The site to be bound is a helical surface where charged and greasy side chains lie side by side. A binder has to cover the hydrocarbon without stranding the charges, since a charge stripped of water needs a new partner. The target is a coiled coil domain-containing protein from Desulfofustis glycolicus, possibly just one domain of it, and the binder is an antibody Fv. Every structure and binding outcome here is a computed prediction, not a measurement.

Target sequence: MSMKDAYQQKIEAQLDEWKAEIEKMKARAKDADADGQLEYYKQIDELRMKQEAAREKLSELKRAGEDAWEDLKSGMELAWDSLGDAMKSARSRFK

Starting design: VH: EVQLVESGGGLVQPGGSLRLSCAASGFSVESFGIHWVRQAPGKGLEWVASIGLFYDVTYYADSVKGRFTISADTSKNTAYLQMNSLRAEDTAVYYCARGTFSLRLDYWGQGTLVTVSS VL: DIQMTQSPSSLSASVGDRVTITCRASQSISNDLAWYQQKPGKAPKLLIYSASTLQSGVPSRFSGSRSGTDFTLTISSLQPEDFATYYCQQGRSIPLTFGQGTKVEIK

Modelled complex:
């Protein structure tokens, strides 16, 4: 397994874990009253947009050759850190 | 490239029915909400209905509840607005737009004209 | 329901003018306000969301601000392509509601 492959698997696993957390947030939002549901859906939508951005960066990295993938790594890590911070913040709001 | 294309508008008699289509490309209707907004000739914008498949929700303006039904077909990546019991005051250009519940109707179709007249 | 009252209903201005359009919500909507531009025969185009965030691709001469339930769209130096009708829209609660529009015309 190459270092690129290992890095890809790590990122994919984390993105899948965060997707599962977003599904939990959606389930909790259904327990709120109508105004509360709308506010939670707005917050979840922001996370989903960040997740799509991170998956797009991962797609770019997967298509890159061995020569170019390390240059793309920093962009992936910025997207990944942004989503991770948003998930951490959202987690406390959905407890 | 995100695009939305409305179709199905036309002339219909009061009490009649029409089904509008909103064909989406460049994104999945499962991932983004689809919103119908109408504009009567020379008038402002009026929200009509919304569907959020990710959340399993639909919403309707009071003026259309019970008469209009919003739906989507994920296999065709298309949303629909079934309009029944049409009235003269339903005459408008109907736009579909992509958005989230956070207020951003960031892409709009070209609109389709519905005229309800005897 | 949340009513959005937009003013003025129309204005005349020259290229280069600073233009200000206001929108008042009938109750608190936090920052859940968007501004749209619509040219004749065209669909609306999103300019600003979350009261003050500029949509990608929109020129920096457009800006939005909030003071309580009063929201302002400012065009710092009006350009020929900015002659259009502008709408505010709240997304705090269902039903989603728009202001009645402000037509910006050539003086």
């Amino acid at each position: 397994m190459s270092m690129k492959d290992a890095y890809q698997q790590k990122i994919e696993a984390q993105l899948d874990e965060w997707k599962a957390e977003i599904e939990k947030m959606k389930a909790r939002a259904k327990d709120a009253d109508a105004d509360g549901q709308l506010e939670y859906y707005k917050q979840i939508d922001e996370l989903r947009m960040k997740q799509e951005a991170a998956r797009e960066k991962l797609s770019e990295l997967k298509r890159a050759g061995e020569d170019a993938w390390e240059d793309l790594k920093s962009g992936m890590e910025l997207a990944w850190d942004s989503l991770g911070d948003a998930m951490k913040s959202a987690r406390s709001r959905f407890k | 490239e995100v695009q939305l294309v409305e179709s199905g508008g036309g002339l219909v008699q009061p009490g009649g029915s029409l089904r509008l289509s909103c064909a989406a490309s460049g994104f999945s209707v499962e991932s983004f909400g689809i919103h119908w907004v109408r504009q009567a000739p020379g008038k402002g914008l009026e929200w009509v209905a919304s569907i959020g498949l990710f959340y399993d929700v639909t919403y309707y303006a009071d003026s259309v509840k019970g008469r209009f039904t919003i739906s989507a077909d994920t296999s065709k990546n298309t949303a629909y607005l079934q309009m029944n019991s049409l009235r003269a005051e339903d005459t408008a250009v109907y736009y579909c737009a992509r958005g989230t519940f956070s207020l951003r109707l960031d892409y709009w179709g070209q609109g389709t004209l519905v005229t309800v007249s005897s | 329901d949340i009513q959005m009252t937009q003013s003025p209903s129309s204005l005349s201005a020259s290229v280069g003018d600073r233009v200000t359009i206001t929108c008042r919500a009938s109750q608190s909507i936090s920052n859940d306000l968007a501004w749209y531009q619509q040219k004749p025969g065209k669909a609306p185009k999103l300019l600003i969301y979350s009261a003050s965030t500029l949509q990608s691709g929109v020129p920096s001469r457009f800006s939005g601000s909030r003071s309580g339930t009063d929201f302002t769209l400012t065009i710092s130096s009006l350009q020929p392509e900015d002659f259009a009708t502008y709408y505010c829209q709240q997304g705090r609660s269902i039903p989603l509601t728009f202001g009645q529009g402000t037509k910006v015309e050539i003086k």

Binder residues carry H: (heavy chain) or L: (light chain), and target residues have no prefix. Numbering is sequential along each chain. Each round mutates the baseline, the best design so far.

## Round 1

Q: What does H:Y55W + H:R104K do?

A: It comes out far behind in the prediction, with no reliable placement on the target. In the baseline, H:Tyr55 of CDR-H2 lies against Lys26, Tyr41, Ile44 and Asp45, hydrogen bonding to Asp45 and the Tyr41 backbone, while H:Arg104 touches Met49. Tryptophan is bulkier and lacks the hydroxyl, a plausible cause, though the lysine may contribute.

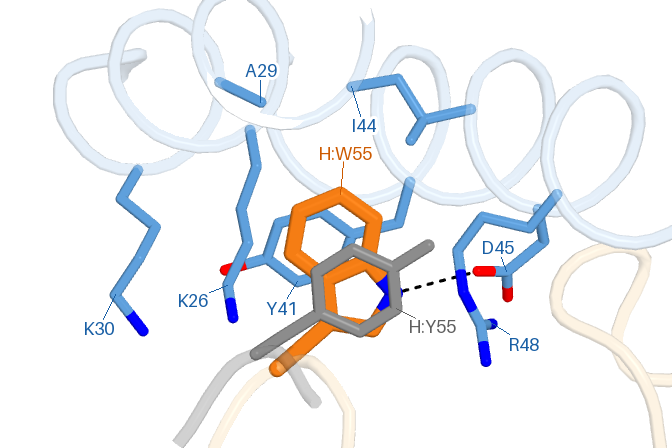
H:Y55W near Lys26, Tyr41, Ile44 and Asp45, with the old side chain gray, the new one orange and target residues blue. Only one of the repeated predictions is pictured each time, with dashes for its possible hydrogen bonds; only those that persist from model to model count as bonds in the text.

## Round 2

Q: How does H:Y55R + H:F101Y fare?

A: It scores far below the baseline and has no dependable pose. H:Phe101 in CDR-H3 rests on Leu38 and Tyr41, its backbone bonded to Asp45. Arginine at H:55 could in principle pair with Asp45, but it gives up the ring and brings positive charge near Lys26. Either mutation could be responsible.

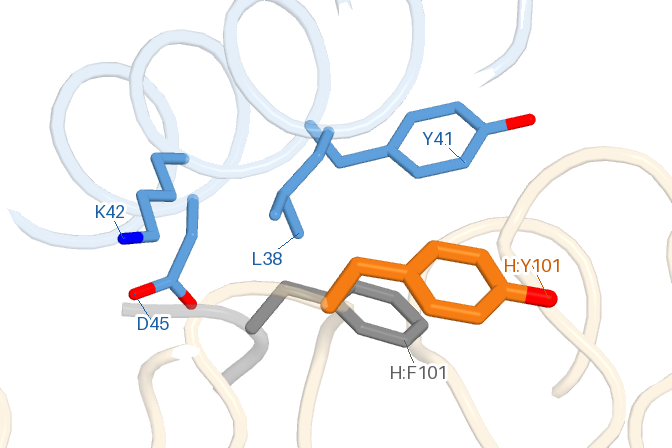
H:F101Y beside Leu38, Tyr41, Lys42 and Asp45.

## Round 3

Q: What happens with H:F54L alone?

A: Binding is predicted to be far weaker, and the pose becomes uncertain. H:Phe54 in CDR-H2 lies against Glu23, Lys26 and Arg48, with a backbone hydrogen bond to Lys26. Leucine is also hydrophobic, so these long charged side chains seem to need a broad, flat ring to lean on.

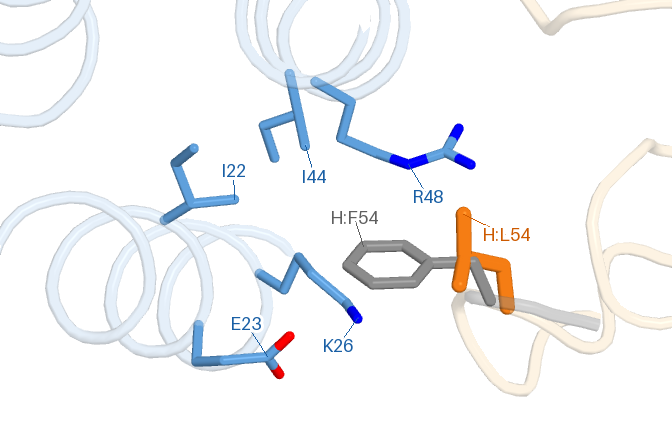
H:F54L among Glu23, Lys26 and Arg48.

## Round 4

Q: What is the effect of H:S31D?

A: It scores level with the baseline and is not kept. H:Asp31 in CDR-H1 retains the serine's backbone hydrogen bond to Arg48 and adds a salt bridge. The cost of pulling water off both charges may cancel that gain.

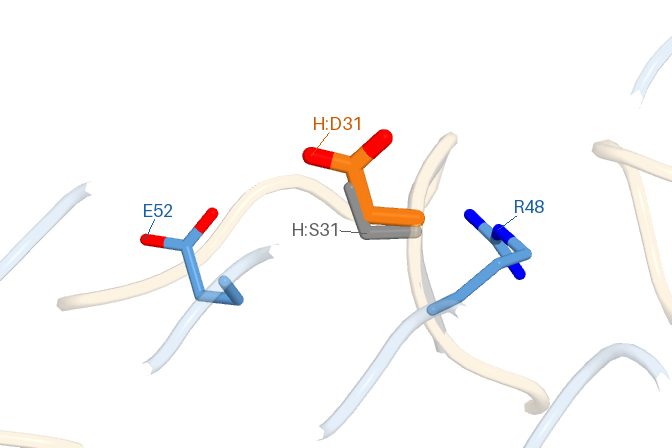
H:S31D near Arg48 and Glu52.

## Round 5

Q: How does H:F54I + L:D32E compare?

A: The modelled interaction gets much weaker, leaving no trustworthy pose. L:Asp32 in CDR-L1 forms a salt bridge with Lys42, close to the like-charged Glu39, and glutamate preserves its charge. The leucine result makes loss of the H:54 ring the likelier cause.

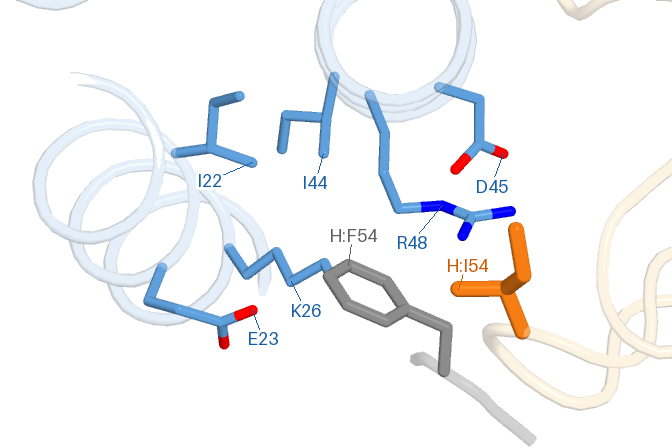
H:F54I among Glu23, Lys26, Ile44 and Arg48.

## Round 6

Q: What comes of H:Y59I + H:F101Y + L:I94P?

A: The variant scores below the baseline and cannot be placed with confidence. H:Tyr59 only grazes Tyr41, and L:Ile94 only grazes Leu38. Tyrosine at H:101 has now appeared in two losing variants, but never alone, and proline could also distort CDR-L3.

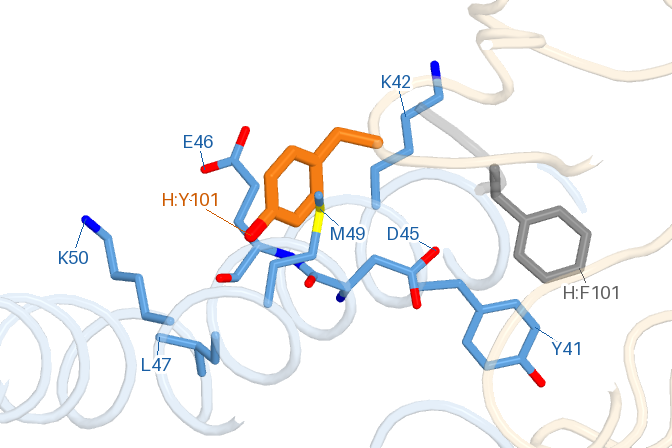
H:F101Y, overlaid on the earlier design's pose, near Tyr41, Lys42, Asp45 and Met49.

## Round 7

Q: Where does H:Y55N + H:R104Y land?

A: Far behind in the prediction, without a settled pose. Asparagine can hydrogen bond but is probably too short to fill the space H:Tyr55 occupies between Lys26 and Asp45. The change at H:104, beside Met49, prevents a firm attribution.

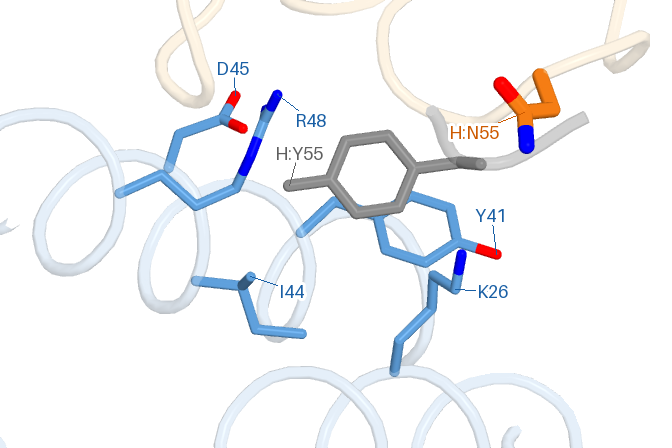
H:Y55N, overlaid on the earlier design's pose, near Lys26, Tyr41, Ile44 and Asp45.

## Round 8

Q: What does H:F101W + L:D32E change?

A: Predicted binding is about the same, so the baseline stays. H:Trp101 keeps the phenylalanine's contacts and spreads onto Lys42 and Asp45, while L:Glu32 maintains the Lys42 salt bridge. There appears to be room for a larger ring, but the added contact brings no evident gain.

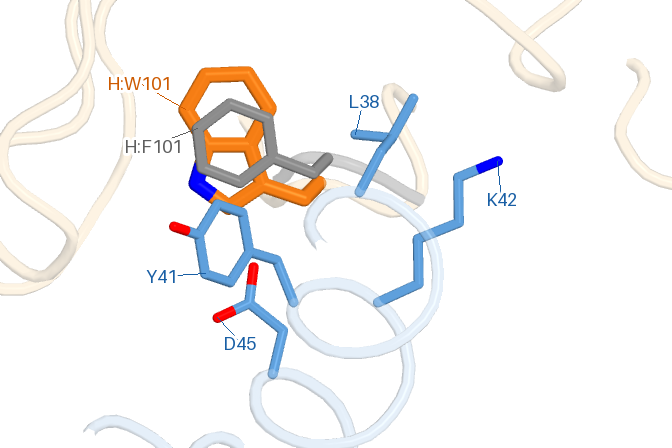
H:F101W beside Leu38, Tyr41, Lys42 and Asp45.

## Round 9

Q: How does H:F54R + H:V57F + H:S102D perform?

A: The set is predicted to destabilize the complex severely, and no clear pose emerges. Arginine replaces the H:54 ring with positive charge near Lys26 and Arg48, which could be enough. However, H:Val57, which brushes Tyr41, and H:Ser102, which rests against Lys42, change too.

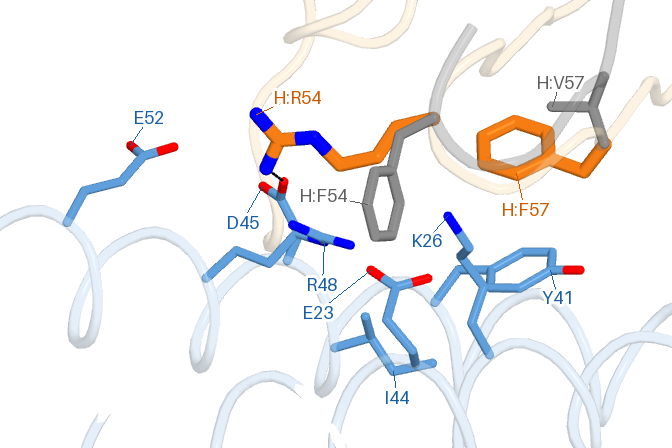
H:F54R and H:V57F near Glu23, Lys26, Tyr41 and Arg48.

## Round 10

Q: What follows from H:F54Y + H:F101H + L:D32E?

A: This variant is predicted to bind more tightly and becomes the baseline. H:Tyr54 keeps the phenylalanine's contacts and adds a hydrogen bond to Glu23. H:His101 still covers Leu38 and Tyr41, reaches Lys42 and gains a side-chain hydrogen bond to Asp45. L:Glu32 now lies along Lys42 as well as pairing with its charge. Rings that also offer polar partners plausibly suit this mixed surface, though no single mutation can claim the gain.

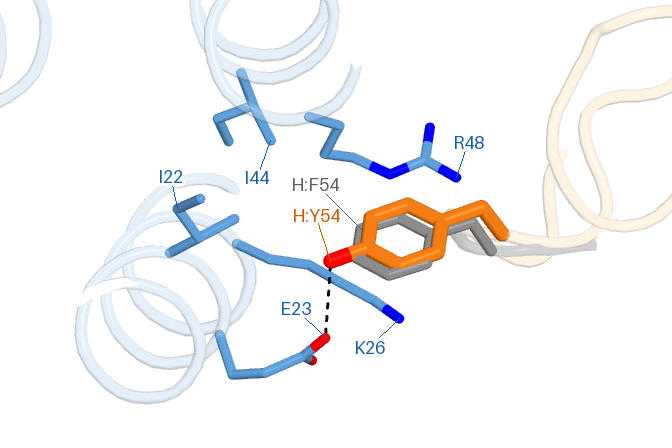
H:F54Y among Glu23, Lys26 and Arg48.

## Round 11

Q: What does H:F32Y + H:T100L do?

A: The modelled interaction gets stronger, and both mutations are carried forward. H:Phe32 in CDR-H1 has no steady target contact, whereas H:Tyr32 touches Glu52 and hydrogen bonds to it. In CDR-H3, H:Thr100 rests only on Asp45 in this baseline, while leucine also reaches Met49, a natural hydrophobic partner. Either or both may help.

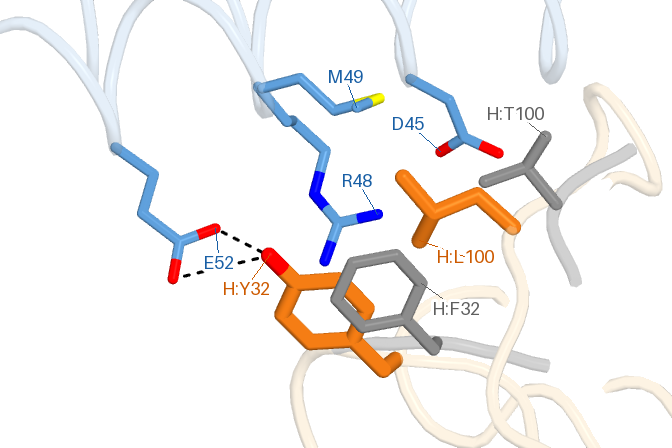
H:T100L and H:F32Y near Asp45, Arg48, Met49 and Glu52.

## Round 12

Q: How does H:Y54W + H:L100P turn out?

A: It scores far below the baseline. H:Trp54 reaches Ile44 but loses the Glu23 hydrogen bond, and H:Pro100 keeps Met49 but leaves Asp45. H:Tyr55 also slips off Lys26, and H:His101 trades its packing against Leu38 and Tyr41 for Asp45. The bulkier ring or the constrained backbone may be displacing its neighbours.

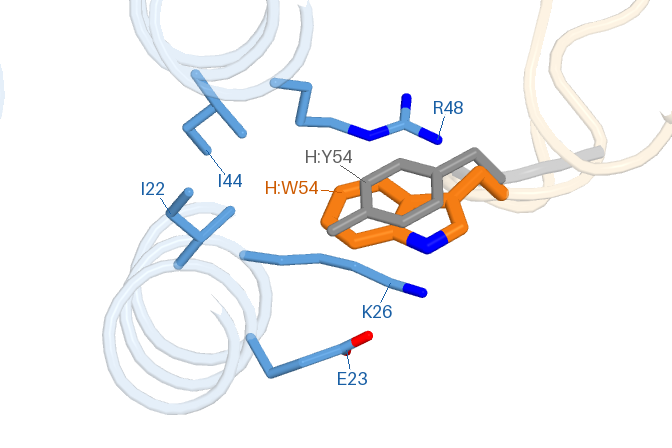
H:Y54W among Glu23, Lys26, Ile44 and Arg48.

## Round 13

Q: What about H:L103Y?

A: It comes out behind in the prediction. H:Leu103 in CDR-H3 makes no steady target contact, and tyrosine adds one with Leu38. That does not explain the loss; perhaps leucine better supports the loop's shape.

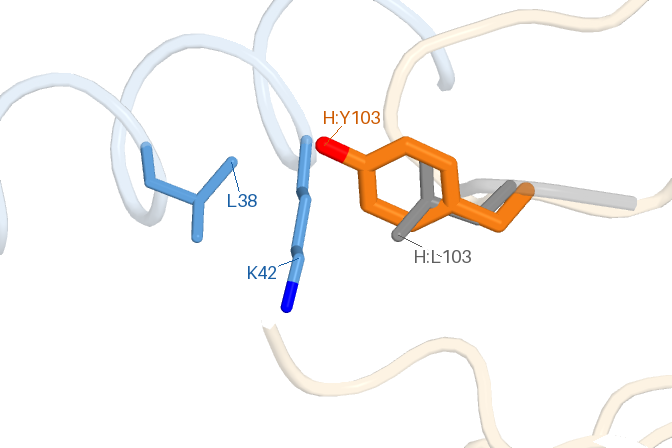
H:L103Y near Leu38 and Lys42.

## Round 14

Q: What is the result of H:Y32Q + H:S102R + L:I94K?

A: The design is predicted to bind much more weakly. H:Gln32 loses the Glu52 hydrogen bond, H:Arg102 only skims Lys42, and L:Lys94 gives up the isoleucine's faint contact with Leu38. H:His101 also loses its packing against Leu38, Tyr41 and Lys42. New positive charge near Lys42 may unsettle CDR-H3, but the causes cannot be separated.

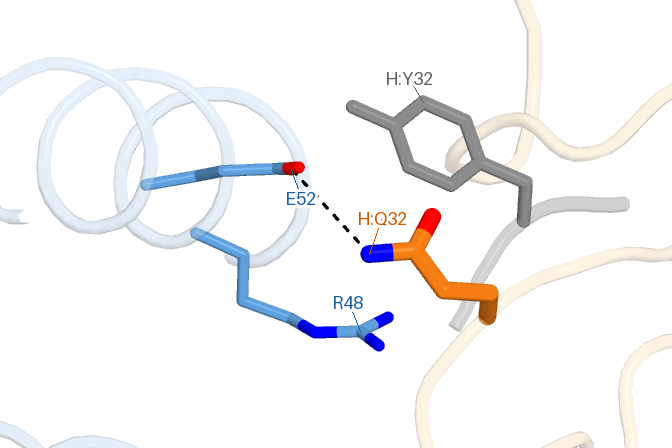
H:Y32Q near Arg48 and Glu52.

## Round 15

Q: What happens with H:G52H?

A: It is predicted to stabilize the complex and joins the baseline. Neither glycine nor histidine at this CDR-H2 position steadily touches the target, so contacts do not explain the gain. Histidine may brace the loop carrying H:Tyr54 and H:Tyr55.

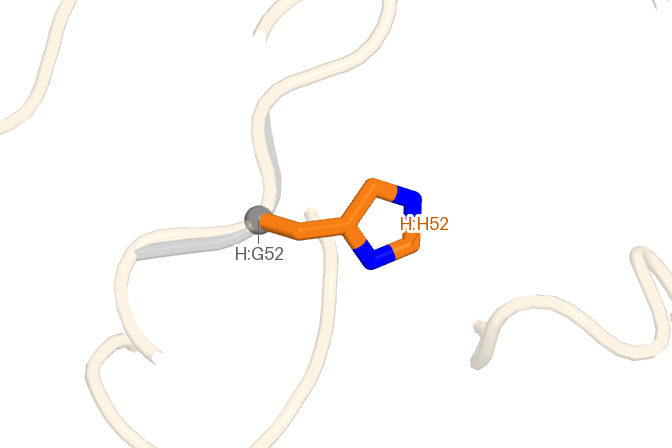
H:G52H, with no target residue close enough to be drawn.

## Round 16

Q: How does H:Y54Q + L:G91W + L:R92K fare?

A: It comes out far behind in the prediction, with no reliable pose. Glutamine removes the H:54 ring that lies against Lys26 and Arg48. In CDR-L3, tryptophan adds bulk where L:Gly91 brushes Lys42, and lysine may not reproduce the salt bridge from L:Arg92 to Glu39. Any of these could contribute.

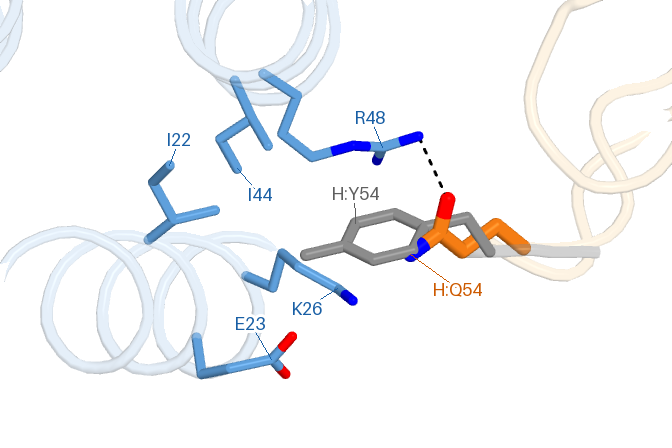
H:Y54Q among Glu23, Lys26 and Arg48.

## What the target wants

The best design is the round 15 baseline, which carries H:F32Y + H:G52H + H:F54Y + H:T100L + H:F101H + L:D32E and scores far above the start in the prediction.

Final design: VH: EVQLVESGGGLVQPGGSLRLSCAASGFSVESYGIHWVRQAPGKGLEWVASIHLYYDVTYYADSVKGRFTISADTSKNTAYLQMNSLRAEDTAVYYCARGLHSLRLDYWGQGTLVTVSS VL: DIQMTQSPSSLSASVGDRVTITCRASQSISNELAWYQQKPGKAPKLLIYSASTLQSGVPSRFSGSRSGTDFTLTISSLQPEDFATYYCQQGRSIPLTFGQGTKVEIK

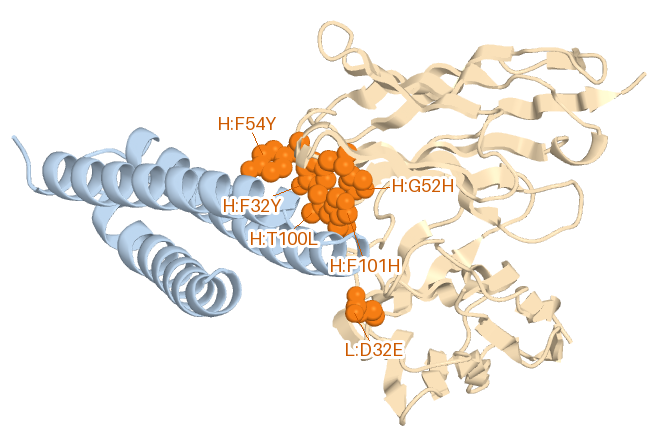
The final complex, with the target pale blue, the binder pale orange and side chains that differ from the start as orange spheres.

The predictions favor rings with polar edges at the heart of the interface. H:Tyr54 lies against Lys26 and Arg48 and bonds to Glu23. H:Tyr55 covers Lys26, Tyr41 and Ile44 and bonds to Asp45. H:His101 also bonds to Asp45 while covering Leu38, Tyr41 and Lys42, though tryptophan appears tolerated there.

Around this core, the favored design has a hydrophobic H:Leu100 against Met49, an acid at L:32 for Lys42, L:Arg92 for Glu39, and a backbone bond from H:31 to Arg48. Histidine is preferred to glycine at H:52 despite making no steady contact. H:Tyr32 is less certain, since its Glu52 bond is not among the final model's steady contacts.

The clearest thing to avoid is a non-aromatic residue at H:54. Replacing H:Tyr55, putting proline at H:100 and adding positive charge near Lys42 also look unfavorable, though each is seen only alongside other mutations. An extra contact is not enough in itself: the salt bridge at H:31 leaves predicted binding unchanged, and tyrosine at H:103 weakens it.